Designing a minibinder against an ACT domain-containing protein

The target was an ACT domain-containing protein from Candidatus Lokiarchaeota.

Target sequence: MEQDEQEEKKQISYGKLMQKKDFDENTFIPNSVREKIKNTPFYLFIFIPADDLIKLSIFPCQNSDVKKILIRLKEFSPDLVKGISDVLKKFNLDIGTIHTTGLCFEAINCFYETYIDAATLREKNISIEKVRDEFLHVQRVREVKIIDIDIDSN

Starting binder sequence: NKSPPITEIVTFKGKKKKIEKAAKKILKGLRELEFEILSVERKVKKMKGKPDDEVETTFTFDLRDISDQ

Structure prediction before any mutation:
Amino acid sequence: MEQDEQEEKKQISYGKLMQKKDFDENTFIPNSVREKIKNTPFYLFIFIPADDLIKLSIFPCQNSDVKKILIRLKEFSPDLVKGISDVLKKFNLDIGTIHTTGLCFEAINCFYETYIDAATLREKNISIEKVRDEFLHVQRVREVKIIDIDIDSN
Amino acid sequence: NKSPPITEIVTFKGKKKKIEKAAKKILKGLRELEFEILSVERKVKKMKGKPDDEVETTFTFDLRDISDQ
């Protein structure tokens, strides 16, 4: 069996991008809660499922060009988390709705998923491929994949 | 401006005392690398067909890199 097929089914978070008009029409978020979030053209929804719950995080987004970076590695360490964090800081990806989730099975099979605003990179003339290459230079990283997050449409 | 939080989820299977020692070592390493520990969640589940002292534990750490503050 090809490695790509088995590893593609092991996403640890699920992202959806929603336009403001659809977000405003949403009825499952109480109005008093919705009023507290920053007013932006888009909202990134990140679902992290577990056995007994689903965690949902909602991030305001200025742009619709959101990328998800999937990072696979074999060994967890605090130095790895620092390496991931350092790449994010280097590209100033903490502006706008960057979120990173790491999941390590038995501390030896780790998956990191990072959501970035790719329009910010283009404004700074930084290619997404350069970001991918920087993640590949983090110690113990085996594989880095980039996927687009689709806008949730009718 | 602060770095975005990182959610780190680590699962362990084995003896409860050994798992707690491993988690403590991880937290110490993170603090030494100048991460702020925003929260720690722990969920312990018994494993079918295993002695009561062998468990699956899931830690969820919410972290913030504060090294440049």
């Amino acid at each position: 069996m090809e490695q790509d097929e088995q590893e593609e089914k092991k996403q640890i978070s699920y992202g959806k991008l929603m336009q403001k008009k659809d977000f405003d029409e949403n009825t499952f978020i109480p109005n008093s809660v919705r009023e507290k979030i920053k007013n932006t053209p888009f909202y990134l929804f990140i679902f992290i499922p577990a056995d007994d719950l689903i965690k949902l995080s909602i991030f305001p987004c200025q742009n619709s060009d959101v990328k998800k970076i999937l990072i696979r590695l074999k060994e967890f360490s605090p130095d790895l988390v620092k390496g991931i964090s350092d790449v994010l800081k280097k590209f100033n990806l903490d502006i706008g709705t960057i979120h990173t989730t790491g999941l390590c099975f038995e501390a030896i099979n780790c998956f990191y998923e990072t959501y970035i605003d790719a329009a910010t990179l283009r404004e700074k003339n930084i290619s997404i491929e350069k970001v991918r290459d920087e993640f590949l230079h983090v110690q113990r990283v085996r594989e880095v994949k980039i996927i687009d997050i689709d806008i949730d449409s009718n | 401006n602060k770095s975005p939080p990182i959610t780190e989820i680590v699962t362990f299977k084995g003896k409860k005392k050994k798992i707690e020692k491993a988690a403590k070592k991880i937290l110490k390493g993170l603090r030494e690398l100048e991460f702020e520990i925003l929260s720690v969640e722990r969920k312990v589940k018994k494993m079918k067909g295993k002695p009561d002292d062998e468990v699956e534990t899931t830690f969820t750490f919410d972290l913030r890199d504060i090294s440049d503050q």

Every structure and binding outcome described here was computed, and none was measured.

The first candidate, carrying Pro5Val, Thr7Ser, Val10Tyr and Glu41Asp, was predicted to attach less firmly than the starting design, which served as the reference. In the reference, the binder's first strand paired with a target strand: Thr7 made backbone hydrogen bonds with target Thr100 and Gly102, and Val10 rested against target Cys104 and Ala107. The candidate could not be docked reliably, so no single substitution could be blamed.

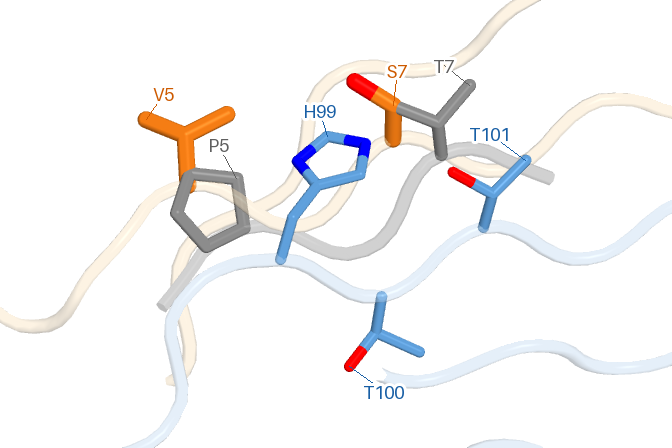
Thr7Ser and Pro5Val are shown near target His99, Thr100 and Thr101, with old side chains gray, new ones orange and target residues blue. Only one of the repeated predictions is pictured each time, with dashes for its possible hydrogen bonds; the discussion ignores those that don't recur across predictions.

Ile66Leu produced predicted binding about equivalent to the reference. Neither side chain at this binder loop position held a lasting contact with the target, which probably explains why the swap mattered little.

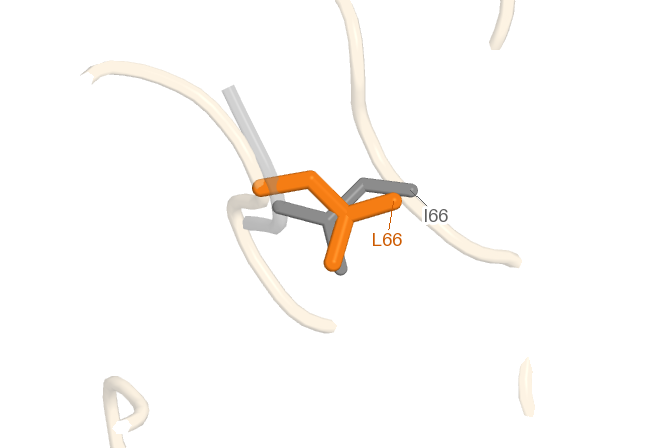
Ile66Leu is shown with no target residue near enough to draw.

The Phe35Trp variant's computed affinity was lower than that of the reference. Both rings, on the binder's second strand, lay against Val81, Lys82 and Ser85 of a target helix. However, binder Leu30 lost touch with target Val81, among other shifts, suggesting that the bulkier indole disturbed neighbouring packing.

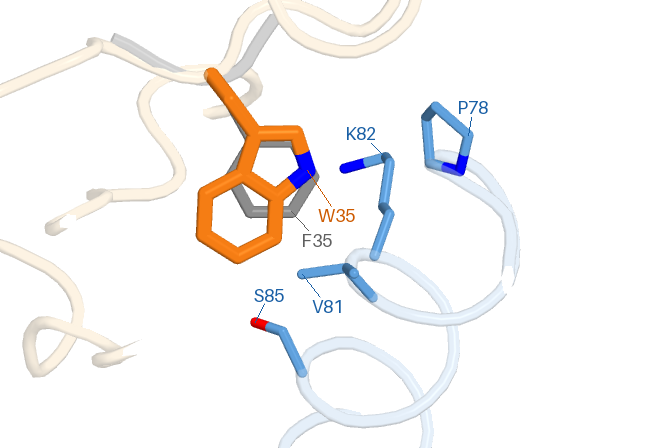
Phe35Trp is shown beside target Pro78, Val81, Lys82 and Ser85.

With Asp68Asn, the modelled interaction was essentially unaffected. Removing this charge from the binder's tail broke a salt bridge to target Lys89, which apparently contributed little.

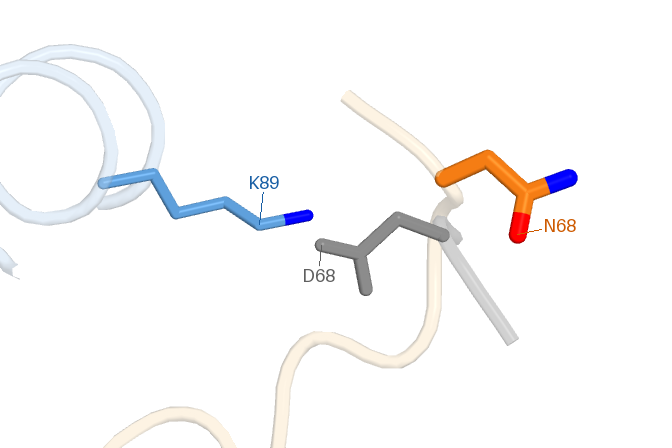
Asp68Asn is shown beside target Lys89.

Together, Ile9Glu, Lys13Asp, Leu33Ile and Ser67Ala were expected to weaken binding greatly. No dependable pose emerged. Binder Ile9 had paired with the backbone of target Gly102 and Cys104 while covering Leu103, and binder Lys13 had lain against target Glu106. Acids beside a hydrophobic residue and another acid were plausible liabilities, though neither was tested alone.

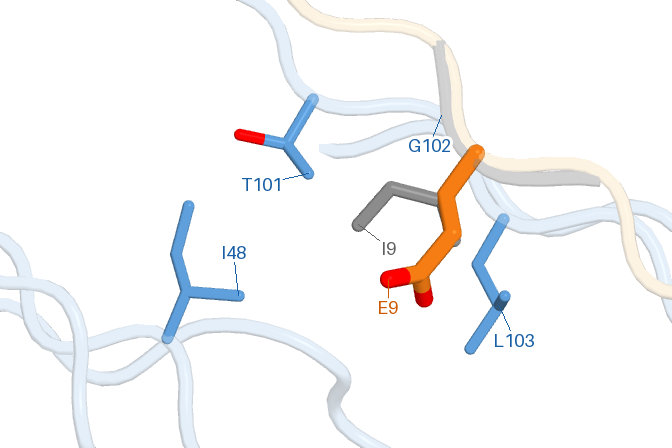
Ile9Glu is overlaid on the earlier design's pose, near target Ile48, Thr101, Gly102 and Leu103.

Modelling suggested that, upon Glu41Gln, the binder roughly retained its affinity. On its second strand, a salt bridge to target Lys55 became a hydrogen bond, so a neutral polar group seemed sufficient. The starting design remained the reference.

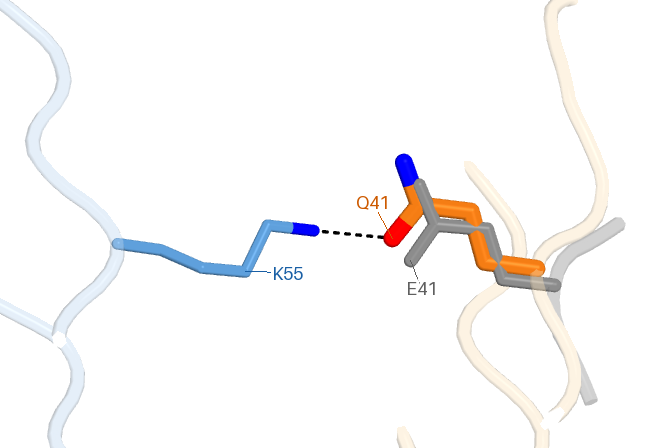
Glu41Gln is shown beside target Lys55.

Carrying Ser3Tyr, Pro4His, Val10Ile and Phe35Tyr, the binder was predicted to attach far less firmly. The substitutions affected the binder's opening loop near target Asp94, its pairing strand and its ring against the target helix. Without a trustworthy pose, their effects could not be separated.

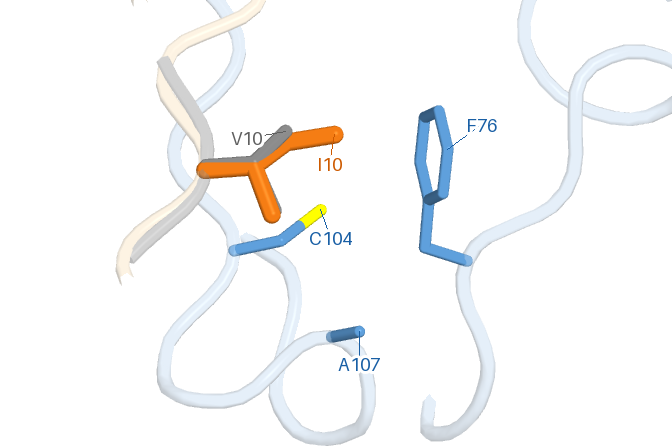
Val10Ile is overlaid on the earlier design's pose, near target Phe76, Cys104 and Ala107.

Leu30Phe produced tighter predicted binding than the reference. From the binder's helix, leucine had touched target Pro78 and Val81; phenylalanine kept both and also reached Phe76. The larger ring probably filled this hydrophobic patch more completely and added aromatic packing. This candidate became the reference.

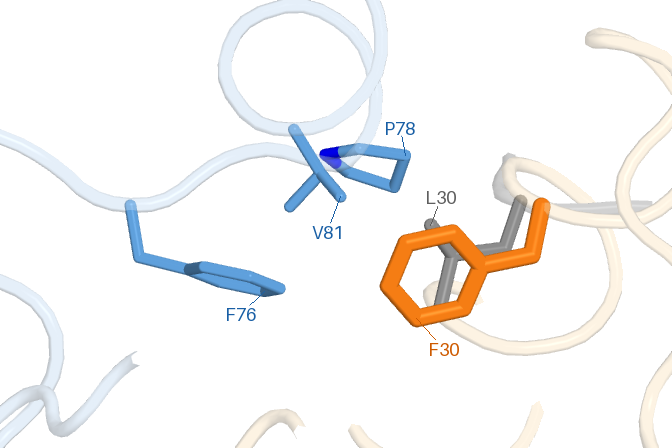
Leu30Phe is shown beside target Phe76, Pro78 and Val81.

For the variant with Ser3Asn, Ile6Ser, Thr7Ala and Phe30Ile, computed affinity was far lower. Its placement was uncertain. It gave up the aromatic ring and the isoleucine that had lain against target Val81 and Thr100, and alanine suits a strand less well than threonine. Any of these could have contributed.

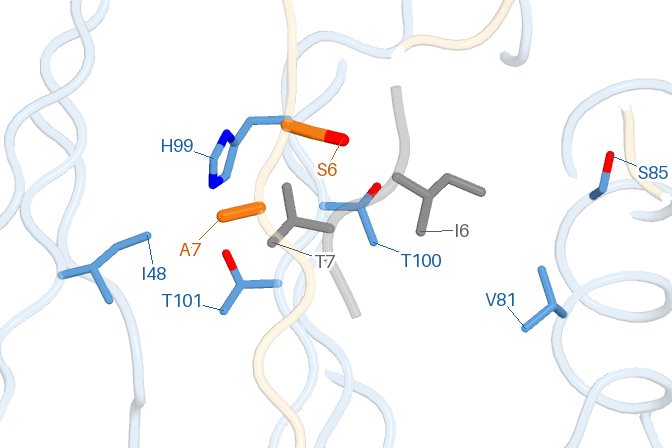
Thr7Ala and Ile6Ser are shown near target Val81, Ser85, His99 and Thr100.

With Leu33Phe, the modelled interaction suffered. Both residues on the binder's helix touched target Pro78, Asp79 and Lys82, but a hydrogen bond to Lys82 involving the backbone disappeared. The ring found no new partner, so extra bulk apparently offered nothing at this more polar site.

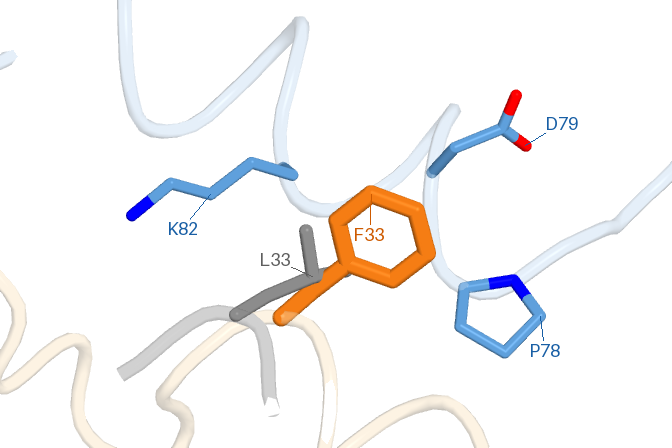
Leu33Phe is shown beside target Pro78, Asp79 and Lys82.

The combination of Ser3Lys, Glu8Ile, Val10Leu and Thr11Ile was expected to strengthen binding. Binder Lys3 replaced a hydrogen bond to target Asp94 with a salt bridge, although it also approached the like-charged target Lys89. Binder Ile8 gave up glutamate's hydrogen bond to target Tyr112 but still nestled against that ring and Phe76.

Binder Leu10 touched target Phe76 and Cys104, where valine in the reference had reached only Phe76. Binder Ile11 preserved the backbone pairing and added side-chain contact with target Leu103 and Phe105. A more hydrophobic strand plausibly suited this surface, though no substitution could take individual credit. All were carried forward in the new reference.

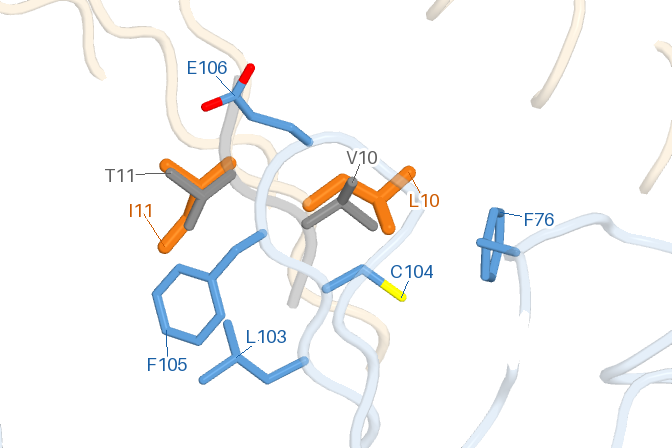
Thr11Ile and Val10Leu are shown beside target Phe76, Leu103, Cys104, Phe105 and Glu106.

Modelling suggested that, upon Lys3Ala, Ile6His, Ile11Leu and Phe30Met, the binder lost affinity. Its Ala3 could not bridge to target Asp94, Leu11 no longer reached target Leu103, and Met30 missed target Phe76. Binder His6 exchanged packing against target Tyr112 for a hydrogen bond, which apparently did not offset the combined losses.

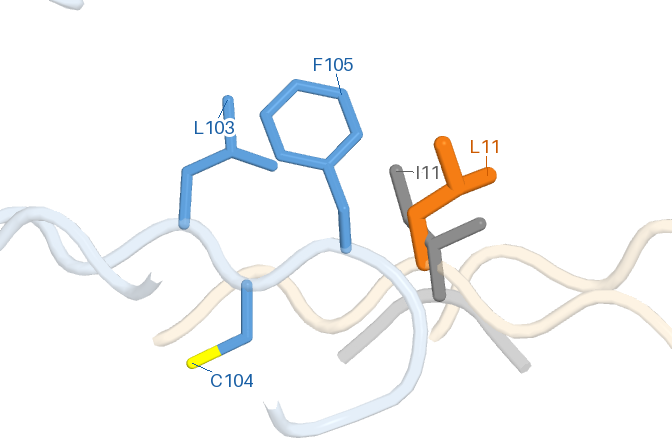
Ile11Leu is shown beside target Leu103, Cys104 and Phe105.

Carrying Phe30Val alone, the binder was predicted to attach far less firmly. The short side chain retained target Pro78 but reached neither Phe76 nor Val81. Together with the earlier Leu30Phe result, this supported the inference that the patch needed a large hydrophobic group.

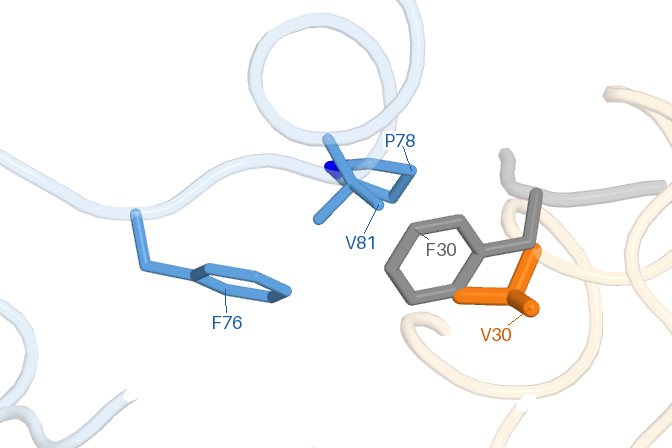
Phe30Val is shown beside target Phe76, Pro78 and Val81.

Lys13Met, Leu33Ala, Phe35Trp and Lys45Glu together produced much looser predicted binding. Binder Ala33 stopped packing against target Asp79 and Lys82, while Met13 traded packing against target Glu106 for a backbone hydrogen bond. Position 45 lost only a faint contact with target Asp51. As before, Trp35 was accompanied by binder residue 30 losing target Val81, although its share of the decline was unknown.

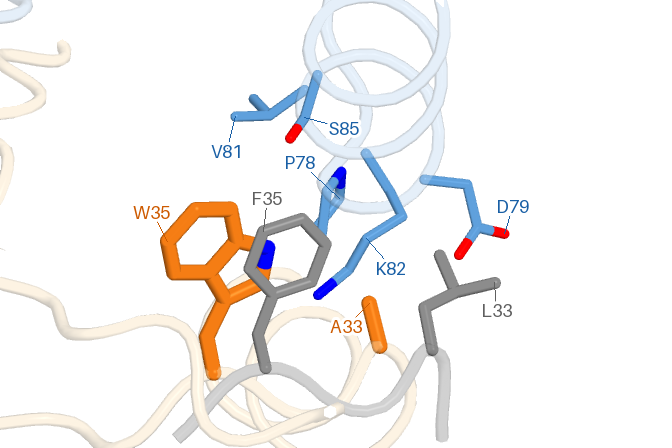
Leu33Ala and Phe35Trp are shown beside target Pro78, Asp79, Val81, Lys82 and Ser85.

The Asp62Thr variant's computed affinity was higher, and it became the reference. The contacts did not explain this: neither residue consistently touched the target, and some contacts elsewhere were lost, including that of binder Ile11 with target Leu103. Threonine favors strands more than aspartate does, so it may have steadied the binder's third strand.

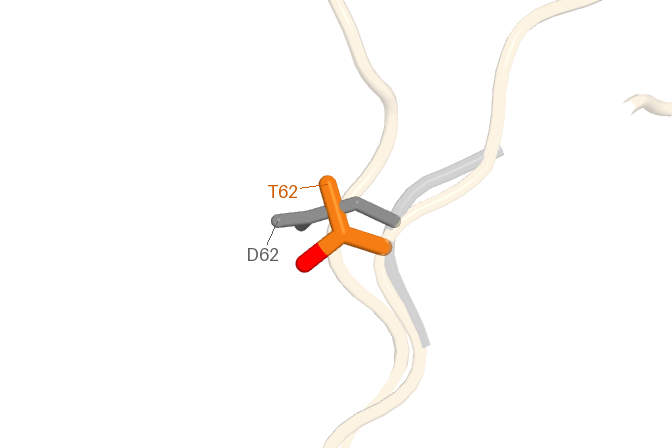
Asp62Thr is shown with no target residue near enough to draw.

With Thr7Ser, Ile9Val, Leu10Lys and Phe30Val, the modelled interaction suffered badly. No reliable complex was obtained. Phe30Val had already been costly alone, and lysine brought a charge to the position that had faced target Phe76 and Cys104. The smaller residues at binder positions 7 and 9 could not be judged separately.

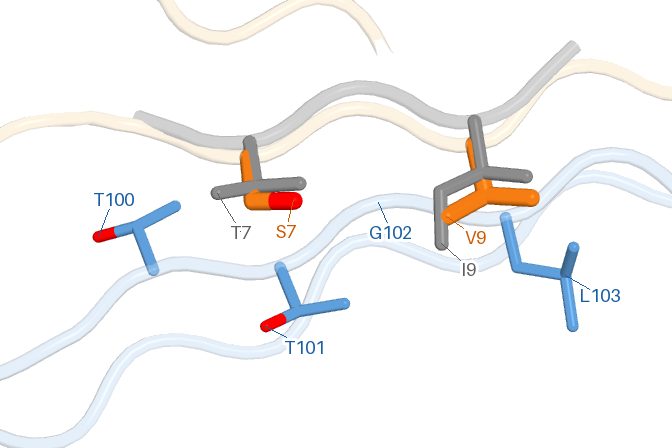
Ile9Val and Thr7Ser are shown beside target Thr100, Thr101, Gly102 and Leu103.

Lys13His was expected to leave binding about unchanged. On the binder's first strand, histidine still lay against target Glu106 and added hydrogen bonds to it. These brought no evident benefit, perhaps because water competes for such polar groups, and lysine was kept.

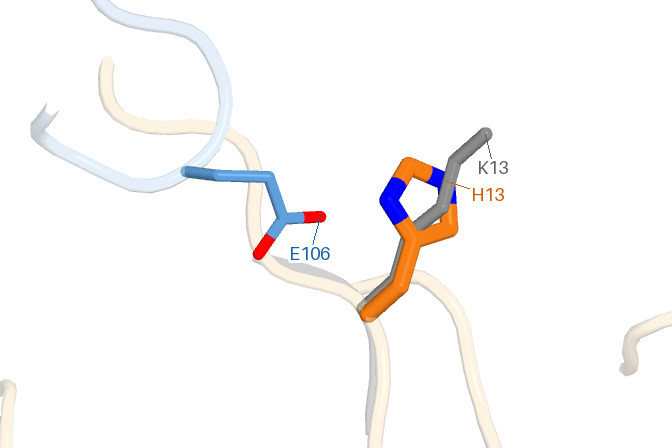
Lys13His is shown beside target Glu106.

Modelling suggested that, upon Ile8Val, Leu10Val, Ile11Thr and Phe30Leu, the binder lost a great deal of affinity. Its Val8 no longer touched target Tyr112, Thr11 lost target Phe105, and Leu30 fell short of target Phe76. Backbone pairing persisted and even extended to target Ala107, which binder Val10 also touched. This suggested that pairing could not replace hydrophobic contact with the target's aromatic rings.

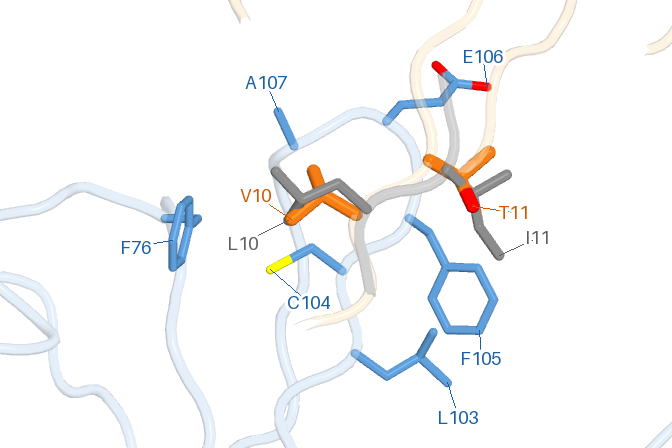
Ile11Thr and Leu10Val are shown beside target Phe76, Leu103, Cys104, Phe105, Glu106 and Ala107.

The best design overall was therefore the Asp62Thr candidate, which also carried Ser3Lys, Glu8Ile, Val10Leu, Thr11Ile and Leu30Phe. It was predicted to bind far better than the starting design, with a confidently modelled interface.

Final binder sequence: NKKPPITIILIFKGKKKKIEKAAKKILKGFRELEFEILSVERKVKKMKGKPDDEVETTFTFTLRDISDQ

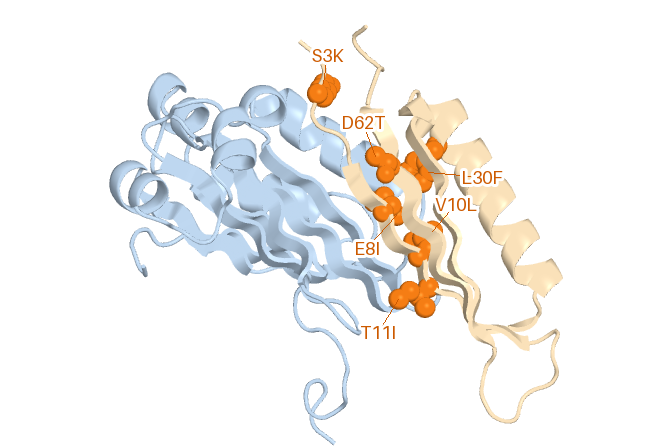
The whole final complex is shown with the target pale blue, the binder pale orange and side chains that differ from the start as orange spheres.

The predictions favored a binder strand whose positions 7, 9 and 11 paired with the target backbone from Thr100 to Glu106. They also favored sizeable aliphatic side chains along it: Ile6 and Ile8 against target Tyr112, Ile9 against target Leu103, Leu10 against target Phe76 and Cys104, and Ile11 against target Phe105. These preferences came from combined substitutions. The clearest individual preference was for phenylalanine at binder position 30, spanning target Phe76, Pro78 and Val81, with Leu33 and Phe35 covering the adjoining target helix.

Away from this core, binder Lys3 met target Asp94 and Thr62 helped without direct contact, while the charges at binder positions 13, 41 and 68 each appeared dispensable. The predictions argued against shrinking position 30 or enlarging positions 33 and 35 and, less certainly, against placing charges at positions 9 and 10 of the pairing strand.